The target is a bacterial protein predicted to be a transcriptional regulator. Its site is mostly helical and combines a hydrophobic patch with several basic side chains. The binder is a 92-residue minibinder with three helices.

Target sequence: MKNCNELDIAEVAKLSGLPASTLRYYEEKGLIKSIGREGLKRIFRSTVIDQLGLISLGQYAGFSLEEIGAMFSHDGKPKIDRAQLIEKASELDQLIQRMETMRDSIIHVANCPEPNQLECPRFQTLIRSAARKRHNEGRLKGKPGKSQQGKGEKD

Starting binder: SRRRGRRAMSEEARKLAAVIRRLLRDRANDSSHNPDIQRIYRRALELIDMAVEEFEDGEMTEEELLNYLLMTLDDAAREAREFGAPPFPFVR

Folding the sequences together gives this model.
């Protein structure tokens, strides 16, 4: 391959598992950079695969693409804020603790002395949560989106 | 209909709701190129807003709210994954 250090967008998509539309979007946001075109096809240096891996890792850690982009400064040195990493780990810990609470509730139901498991108080709490969510989903199906939804609203 | 002494969330519930809202909002904003993914995450935010209001109005317990928040994030992430969204490490 006489240019084995270069990949077109279709090859990048196949190797990365990302759709071409996502790769074009990442380029638009400056997270990756093509080095030229061959016809209509964007051409990337093969190192883009590693860069996509770093972006993916940042997303797993809970960073937005905007935050990830800020870490890839133009001077080529990553600027990873240790405090940000600790904060993201703390956020993941809160989610993990909630999942453990739910698992513990399931184990409690399995060991519950109630003859009818549907009467177990912890099971009832889980059922009510799921039922409320299902009910609210039904209320949203027939509604147009409202511009006043709390997106972008502080907490 | 909110005069009934609106309930305040505990610090735990506020923090979990804030984390989940931020994750969903960031992913919706990151997905402006894919309207299906963006719609999934924005609907999840609407579901959270409905639940927080219902909790504040006394219509659900705090434990029910905390479970609801996690279930909403899990469902949205799983649905968005079907359209190629990046996963969360805690949702499989």
């Amino acid at each position: 391959m006489k240019n084995c250090n270069e990949l077109d967008i279709a090859e990048v998509a196949k190797l990365s598992g990302l759709p071409a539309s996502t790769l074009r979007y990442y380029e638009e946001k400056g997270l990756i950079k093509s080095i030229g075109r061959e016809g209509l096809k964007r051409i990337f240096r093969s190192t883009v695969i590693d860069q996509l891996g770093l972006i993916s890792l940042g997303q797993y850690a809970g960073f937005s693409l905007e935050e990830i982009g800020a870490m890839f400064s133009h001077d080529g040195k990553p600027k990873i804020d240790r405090a940000q990493l600790i904060e993201k780990a703390s956020e993941l810990d809160q989610l993990i603790q909630r999942m453990e609470t739910m698992r513990d509730s399931i184990i409690h139901v399995a060991n519950c002395p109630e003859p009818n498991q549907l009467e177990c108080p912890r099971f009832q709490t889980l059922i009510r949560s799921a039922a409320r969510k299902r009910h609210n989903e039904g209320r949203l199906k027939g509604k147009p989106g409202k511009s006043q939804q709390g997106k972008g609203e502080k907490d | 209909s909110r005069r009934r002494g609106r309930r305040a969330m505990s610090e735990e519930a506020r923090k979990l709701a804030a984390v989940i809202r931020r994750l969903l909002r960031d992913r919706a904003n990151d997905s402006s190129h894919n309207p299906d993914i963006q719609r999934i995450y924005r609907r999840a935010l609407e579901l959270i807003d409905m639940a927080v209001e219902e909790f504040e109005d006394g219509e659900m317990t705090e434990e029910e709210l905390l479970n609801y928040l996690l279930m909403t994030l899990d469902d949205a992430a799983r649905e968005a994954r079907e359209f190629g969204a990046p996963p969360f490490p805690f949702v499989r």

Nothing here was measured: the structures and all effects on binding come from computation. Each mutant is compared with the parent, the best design up to that point.

The first mutant changes Glu54 to Asn in helix 2, where the glutamate forms salt bridges with the target's Arg132 and Arg139 and a hydrogen bond with Asn136. This variant is predicted to bind far less strongly. No reliable bound structure emerges. A shorter, neutral side chain cannot form those salt bridges, which this parent may depend on.

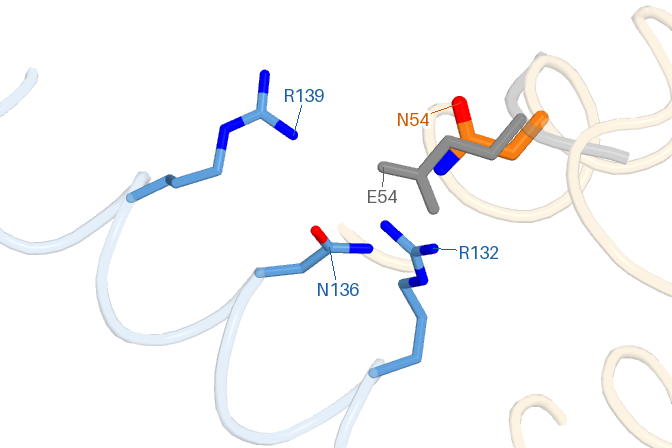
Glu54 to Asn on the parent's pose, near the target's Arg132, Asn136 and Arg139, with the old side chain gray, the new one orange and target residues blue. In every panel, a dashed line is a polar contact in that particular model; the text counts only contacts that most of the models share.

Ile20 to Val shortens a helix 1 side chain that rests on the target's Leu95. With valine in place, predicted binding is about the same. Val20 only grazes Leu95, so close packing here seems dispensable.

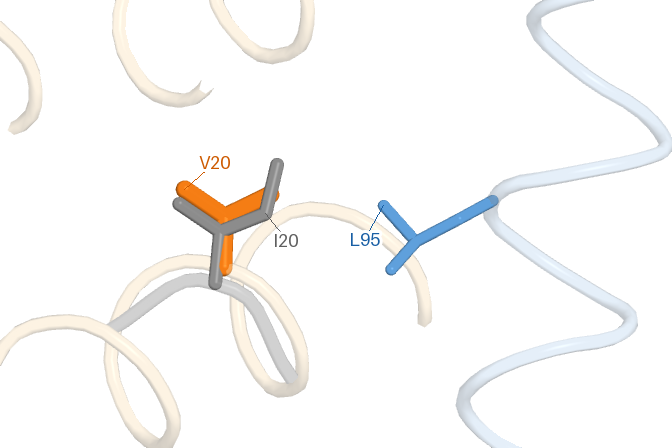
Ile20 to Val beside the target's Leu95.

The next mutant combines Arg22 to Leu, Met60 to Glu and Glu64 to Phe. Arg22, in helix 1, pairs with the target's Glu91 and bonds to the Gly62 backbone. Met60, in a loop, lies against the target's Arg132, and Glu64, in helix 3, pairs with Arg128. The mutant falls far short of the parent in predicted binding, and its placement on the target is uncertain. Lost charge pairing is a plausible cause, though no single change can be blamed.

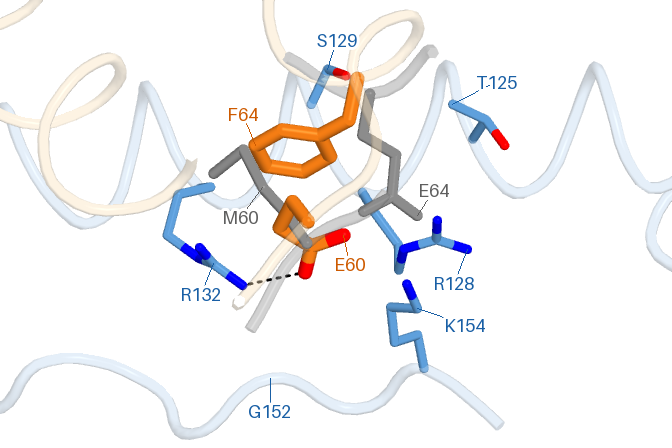
Glu64 to Phe and Met60 to Glu near the target's Arg128, Ser129 and Arg132.

Asp30 to His, Leu47 to Phe and Glu64 to Ala alter all three helices. Asp30 bonds to the backbone of the target's Leu65, Leu47 contacts Asn136, Glu137 and Leu140, and Glu64 pairs with Arg128. These changes make the modelled binder much less sticky, with no dependable docking. Removing the acids or crowding position 47 could each contribute.

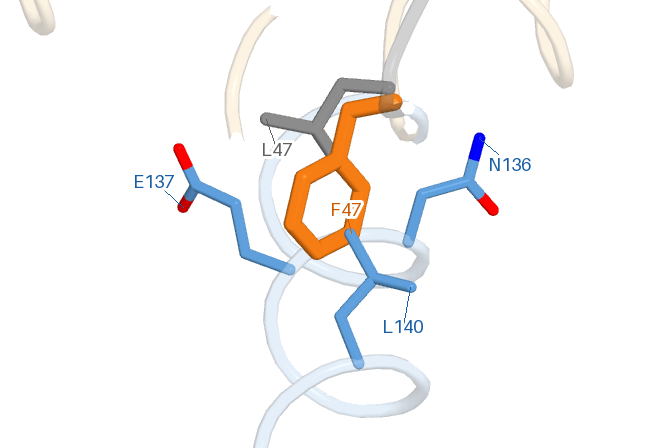
Leu47 to Phe on the parent's pose, near the target's Asn136, Glu137 and Leu140.

Glu12 to Gln, at a helix 1 position without lasting target contact, accompanies Glu54 to Trp and Glu64 to Trp, both at positions paired with target arginines. Predicted affinity drops sharply, and the complex cannot be modelled with confidence. Bulky, neutral rings probably suit this basic surface poorly, although the changes are not separated.

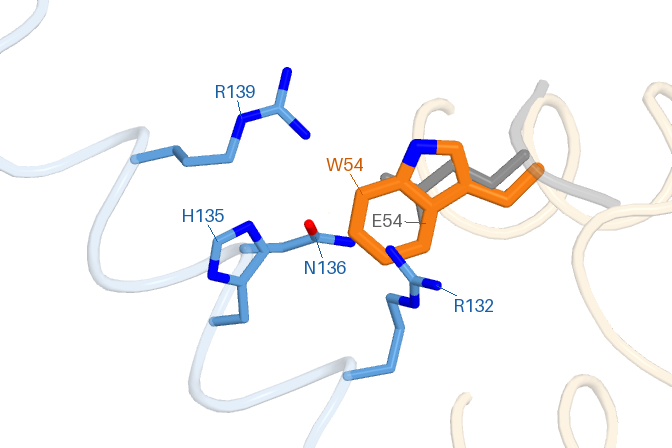
Glu54 to Trp on the parent's pose, near the target's Arg132, Asn136 and Arg139.

Another mutant carries Lys15 to Arg and Asn29 to Arg in helix 1, with Met60 to Leu. The original residues respectively touch the target's Gln94, bond through the backbone to Tyr25, and lie against Arg132. This variant is predicted to bind more strongly, and it becomes the parent. Arg15 and Leu60 keep the same partners, Arg29 only brushes Tyr25, and the binder's Glu59 loses a backbone hydrogen bond to Arg132. The contacts do not explain the gain or show which change produces it.

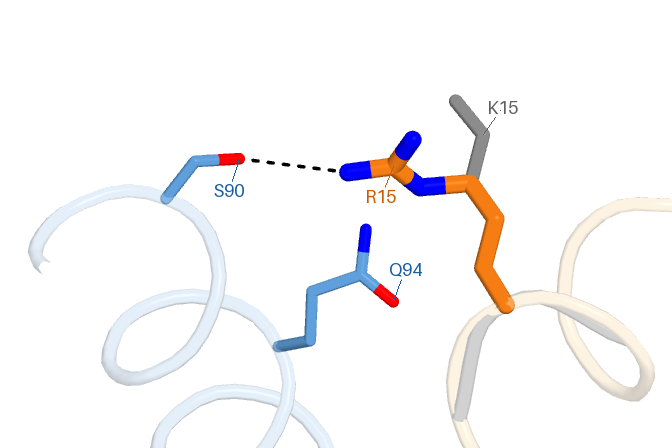
Lys15 to Arg near the target's Ser90 and Gln94.

Pro89 to Ala lies in the C-terminal loop, where the proline contacts the target's Tyr60 and Leu92 and bonds to Tyr60 through its backbone. With alanine, the binder is expected to bind better, and this change is also carried forward. Ala89 makes a backbone-to-backbone hydrogen bond with Tyr60. The binder's Leu23 and Phe88 now meet the target's Gly62 and Phe90 meets Leu92, while Arg22 loses its bond to Gly62. Unlike proline, alanine has a backbone NH and more freedom to turn, which may let the loop settle closer.

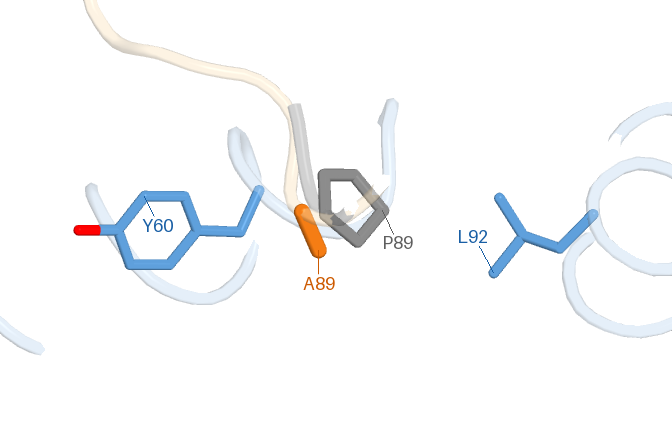
Pro89 to Ala near the target's Tyr60 and Leu92.

Glu12 to Leu, Ile20 to Leu and Pro86 to Ser come next. In the parent, Glu12 grazes the target's Arg98, Ile20 rests on Leu95, and Pro86, in the C-terminal loop, rests on Gln59. The mutant substantially underperforms the parent in computed binding. Leu12 makes no lasting contact, Leu20 stays on Leu95, and Ser86 adds a hydrogen bond to Gln59. However, the binder's Arg15 and Val19 lose their packing on Gln94 and Leu95, and Glu63 loses its salt bridge with Arg98. A wider shift of the interface may outweigh the new bond.

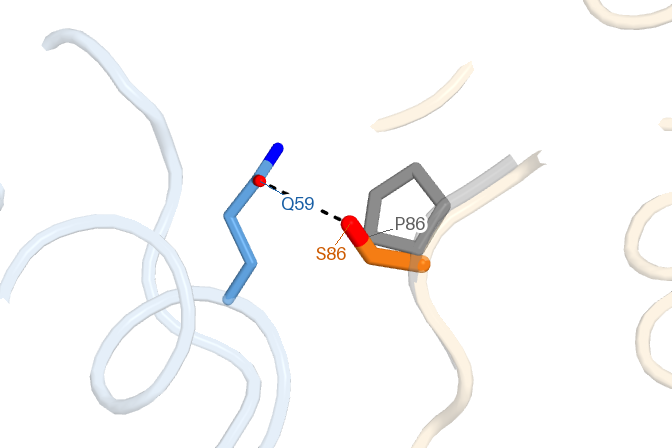
Pro86 to Ser beside the target's Gln59.

Glu54 to Asn returns on the current parent, where the glutamate still pairs with the target's Arg132 and Arg139. This time it leaves the modelled binder about as sticky as before. Asn54 loses the salt bridges but still lies against Arg132 and bonds to Asn136. The importance of those bridges apparently depends on the rest of the binder, and the changes adopted since the first test may provide enough support elsewhere.

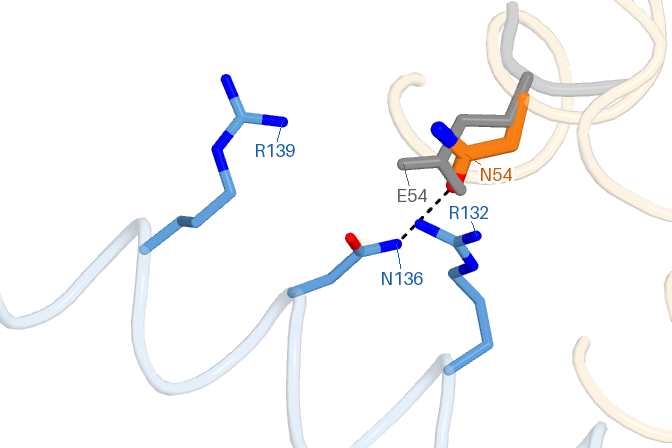
Glu54 to Asn near the target's Arg132, Asn136 and Arg139.

Leu66 to Met, Met71 to Gln and Leu73 to Glu all fall in helix 3. Leu66 contacts the target's Arg98, Met71 fits among Met102, Ser129, Ala130 and Lys133, and Leu73 lightly touches Leu95. The changes are predicted to lower affinity a great deal. Met66 stays on Arg98, but Gln71 retains only Lys133 and Glu73 has no lasting contact. The binder's Leu16, Arg27 and Asn67 also lose interactions, while Glu59 and Phe88 gain some. Polar side chains at the hydrophobic positions 71 and 73 are a likely cause.

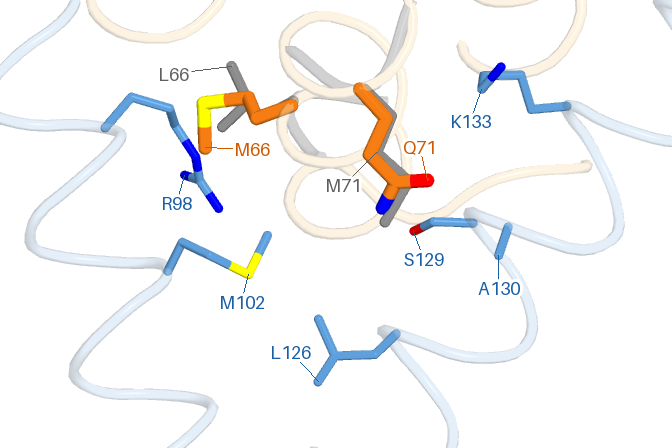
Met71 to Gln and Leu66 to Met near the target's Arg98, Met102, Ala130 and Lys133.

Arg92 to Gln alters the binder's last residue, which has no persistent target contact. The variant is expected to bind about as strongly as the parent. Glutamine also stays clear of the target, consistent with a position outside the interface.

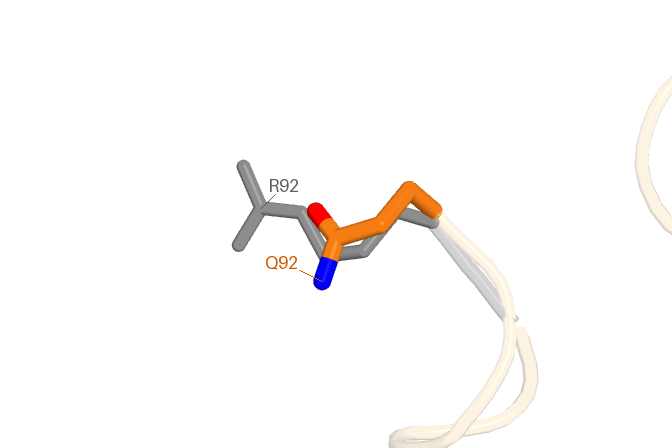
Arg92 to Gln, with no target residue close enough to draw.

Arg22 to Lys keeps the charge of a residue paired with the target's Glu91. With lysine, expected binding is essentially unchanged. Lys22 pairs with the target's Glu67 instead and sits near the like-charged Lys88. One salt bridge appears to substitute for the other.

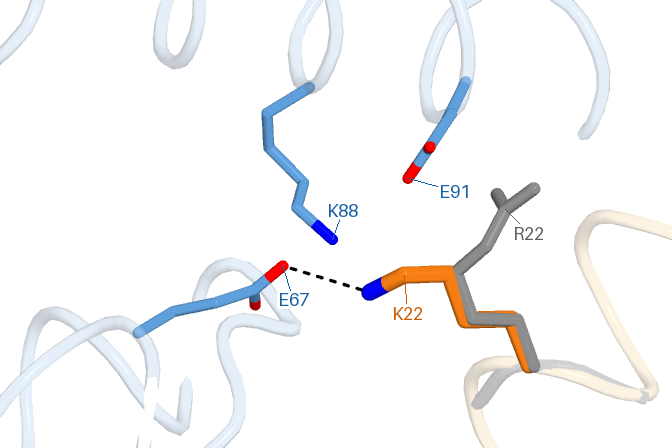
Arg22 to Lys near the target's Glu67, Lys88 and Glu91.

Leu16 to Trp, His33 to Leu and Glu63 to Trp are tested together. Leu16, in helix 1, contacts the target's Gln94, Leu95 and Arg98. His33, in a loop, bonds to Thr22 and touches Tyr25, while Glu63, in helix 3, pairs with Arg98. The mutant trails the parent badly in predicted binding and yields no trustworthy complex. The tryptophans may crowd the target's Arg98, and the lost polar interactions could add to the cost.

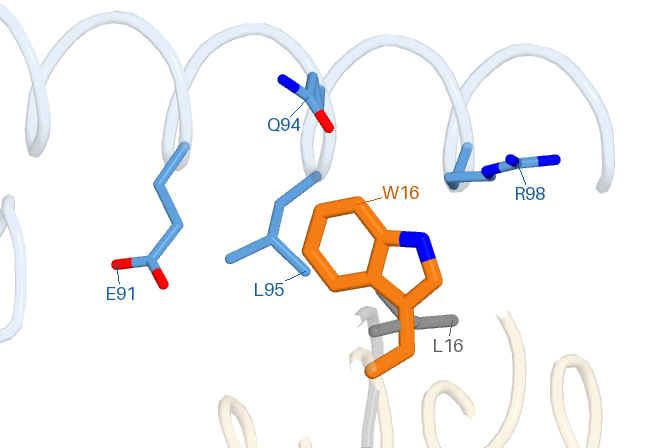
Leu16 to Trp near the target's Glu91, Gln94, Leu95 and Arg98.

The following mutant carries Arg15 to Ala, Leu16 to Met and Tyr68 to Phe. Arg15 bonds to the target's Ser90 and, like Leu16, contacts Gln94. Tyr68, in helix 3, lies against Arg132 and Lys133 and bonds to Asn136. The modelled binder becomes far less sticky. Ala15 scarcely reaches Gln94, Met16 keeps only Leu95 and Arg98, and Phe68 keeps its packing but lacks the hydroxyl for Asn136. Lost hydrogen bonds and thinner packing may both matter.

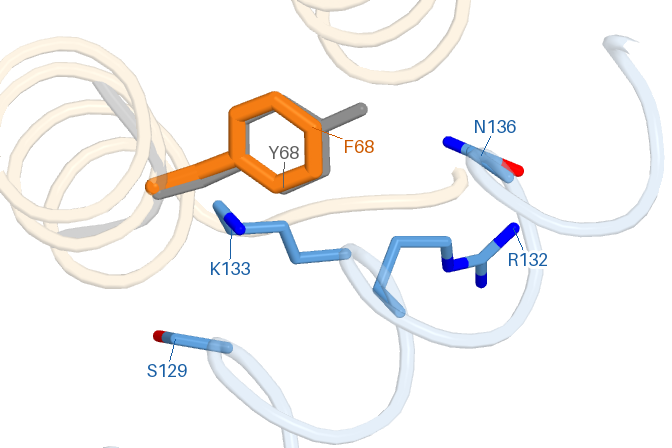
Tyr68 to Phe near the target's Arg132, Lys133 and Asn136.

Leu65 to Phe enlarges a helix 3 residue with no regular target contact. It has little effect on computed affinity. The ring makes no regular contact either, so the added bulk seems to miss the interface.

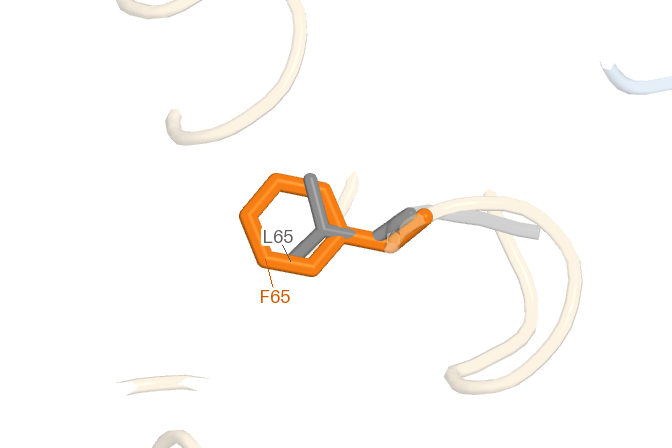
Leu65 to Phe in the binder, with no target residue close enough to draw.

Arg22 to Lys is combined with Leu66 to Gln and Met71 to Leu. The original residues respectively pair with the target's Glu91, contact Arg98, and fit between Met102 and Lys133. This variant is predicted to bind about as strongly as the parent. Lys22 again pairs with Glu67, Gln66 adds a hydrogen bond to Arg98, and Leu71 keeps Met102, Ala130 and Lys133. The contrast with the Gln71 mutant suggests a hydrophobic preference at position 71, though both include other changes.

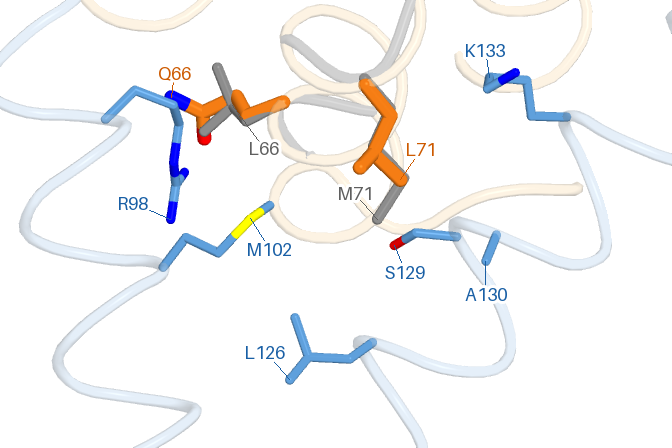
Met71 to Leu and Leu66 to Gln near the target's Arg98, Met102, Ala130 and Lys133.

The best design overall carries Lys15 to Arg, Asn29 to Arg, Met60 to Leu and Pro89 to Ala. It is predicted to bind better than the starting binder, with a confidently modelled interface.

Final binder: SRRRGRRAMSEEARRLAAVIRRLLRDRARDSSHNPDIQRIYRRALELIDMAVEEFEDGELTEEELLNYLLMTLDDAAREAREFGAPPFAFVR

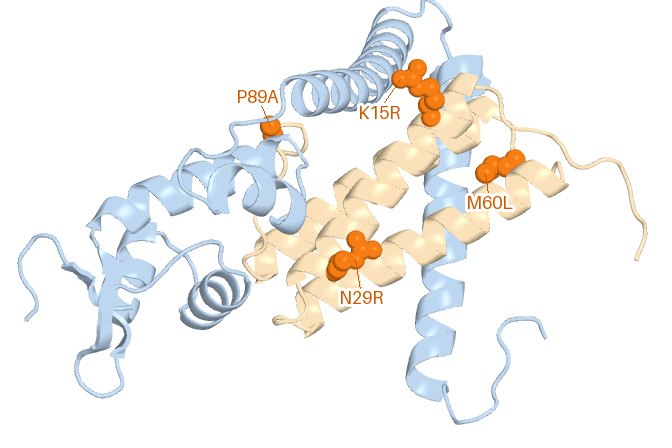
The final complex, with the target pale blue, the binder pale orange and side chains that differ from the start as orange spheres.

The predictions favor a binder that covers the target's Leu92, Leu95, Met99 and Met102 with hydrophobic side chains, here Leu16, Val19, Leu70, Met71 and Phe90, while Leu47 and Met50 cover the target's Leu140. Around this core, they favor acids at binder positions 54, 63 and 64 facing the target's arginines, although position 54 tolerates Asn in the improved binder. Binder position 22 accepts either Arg or Lys, and Arg15 and Tyr68 supply hydrogen bonds that appear worth keeping. The clearest single preference is Ala over Pro at position 89, against the target's Tyr60.

The predictions disfavor large aromatics at binder positions 16, 47, 54, 63 and 64, removal of Glu64, and polar residues at 71 and 73. These cautions rest on combined changes, so they do not establish the cost of any one substitution.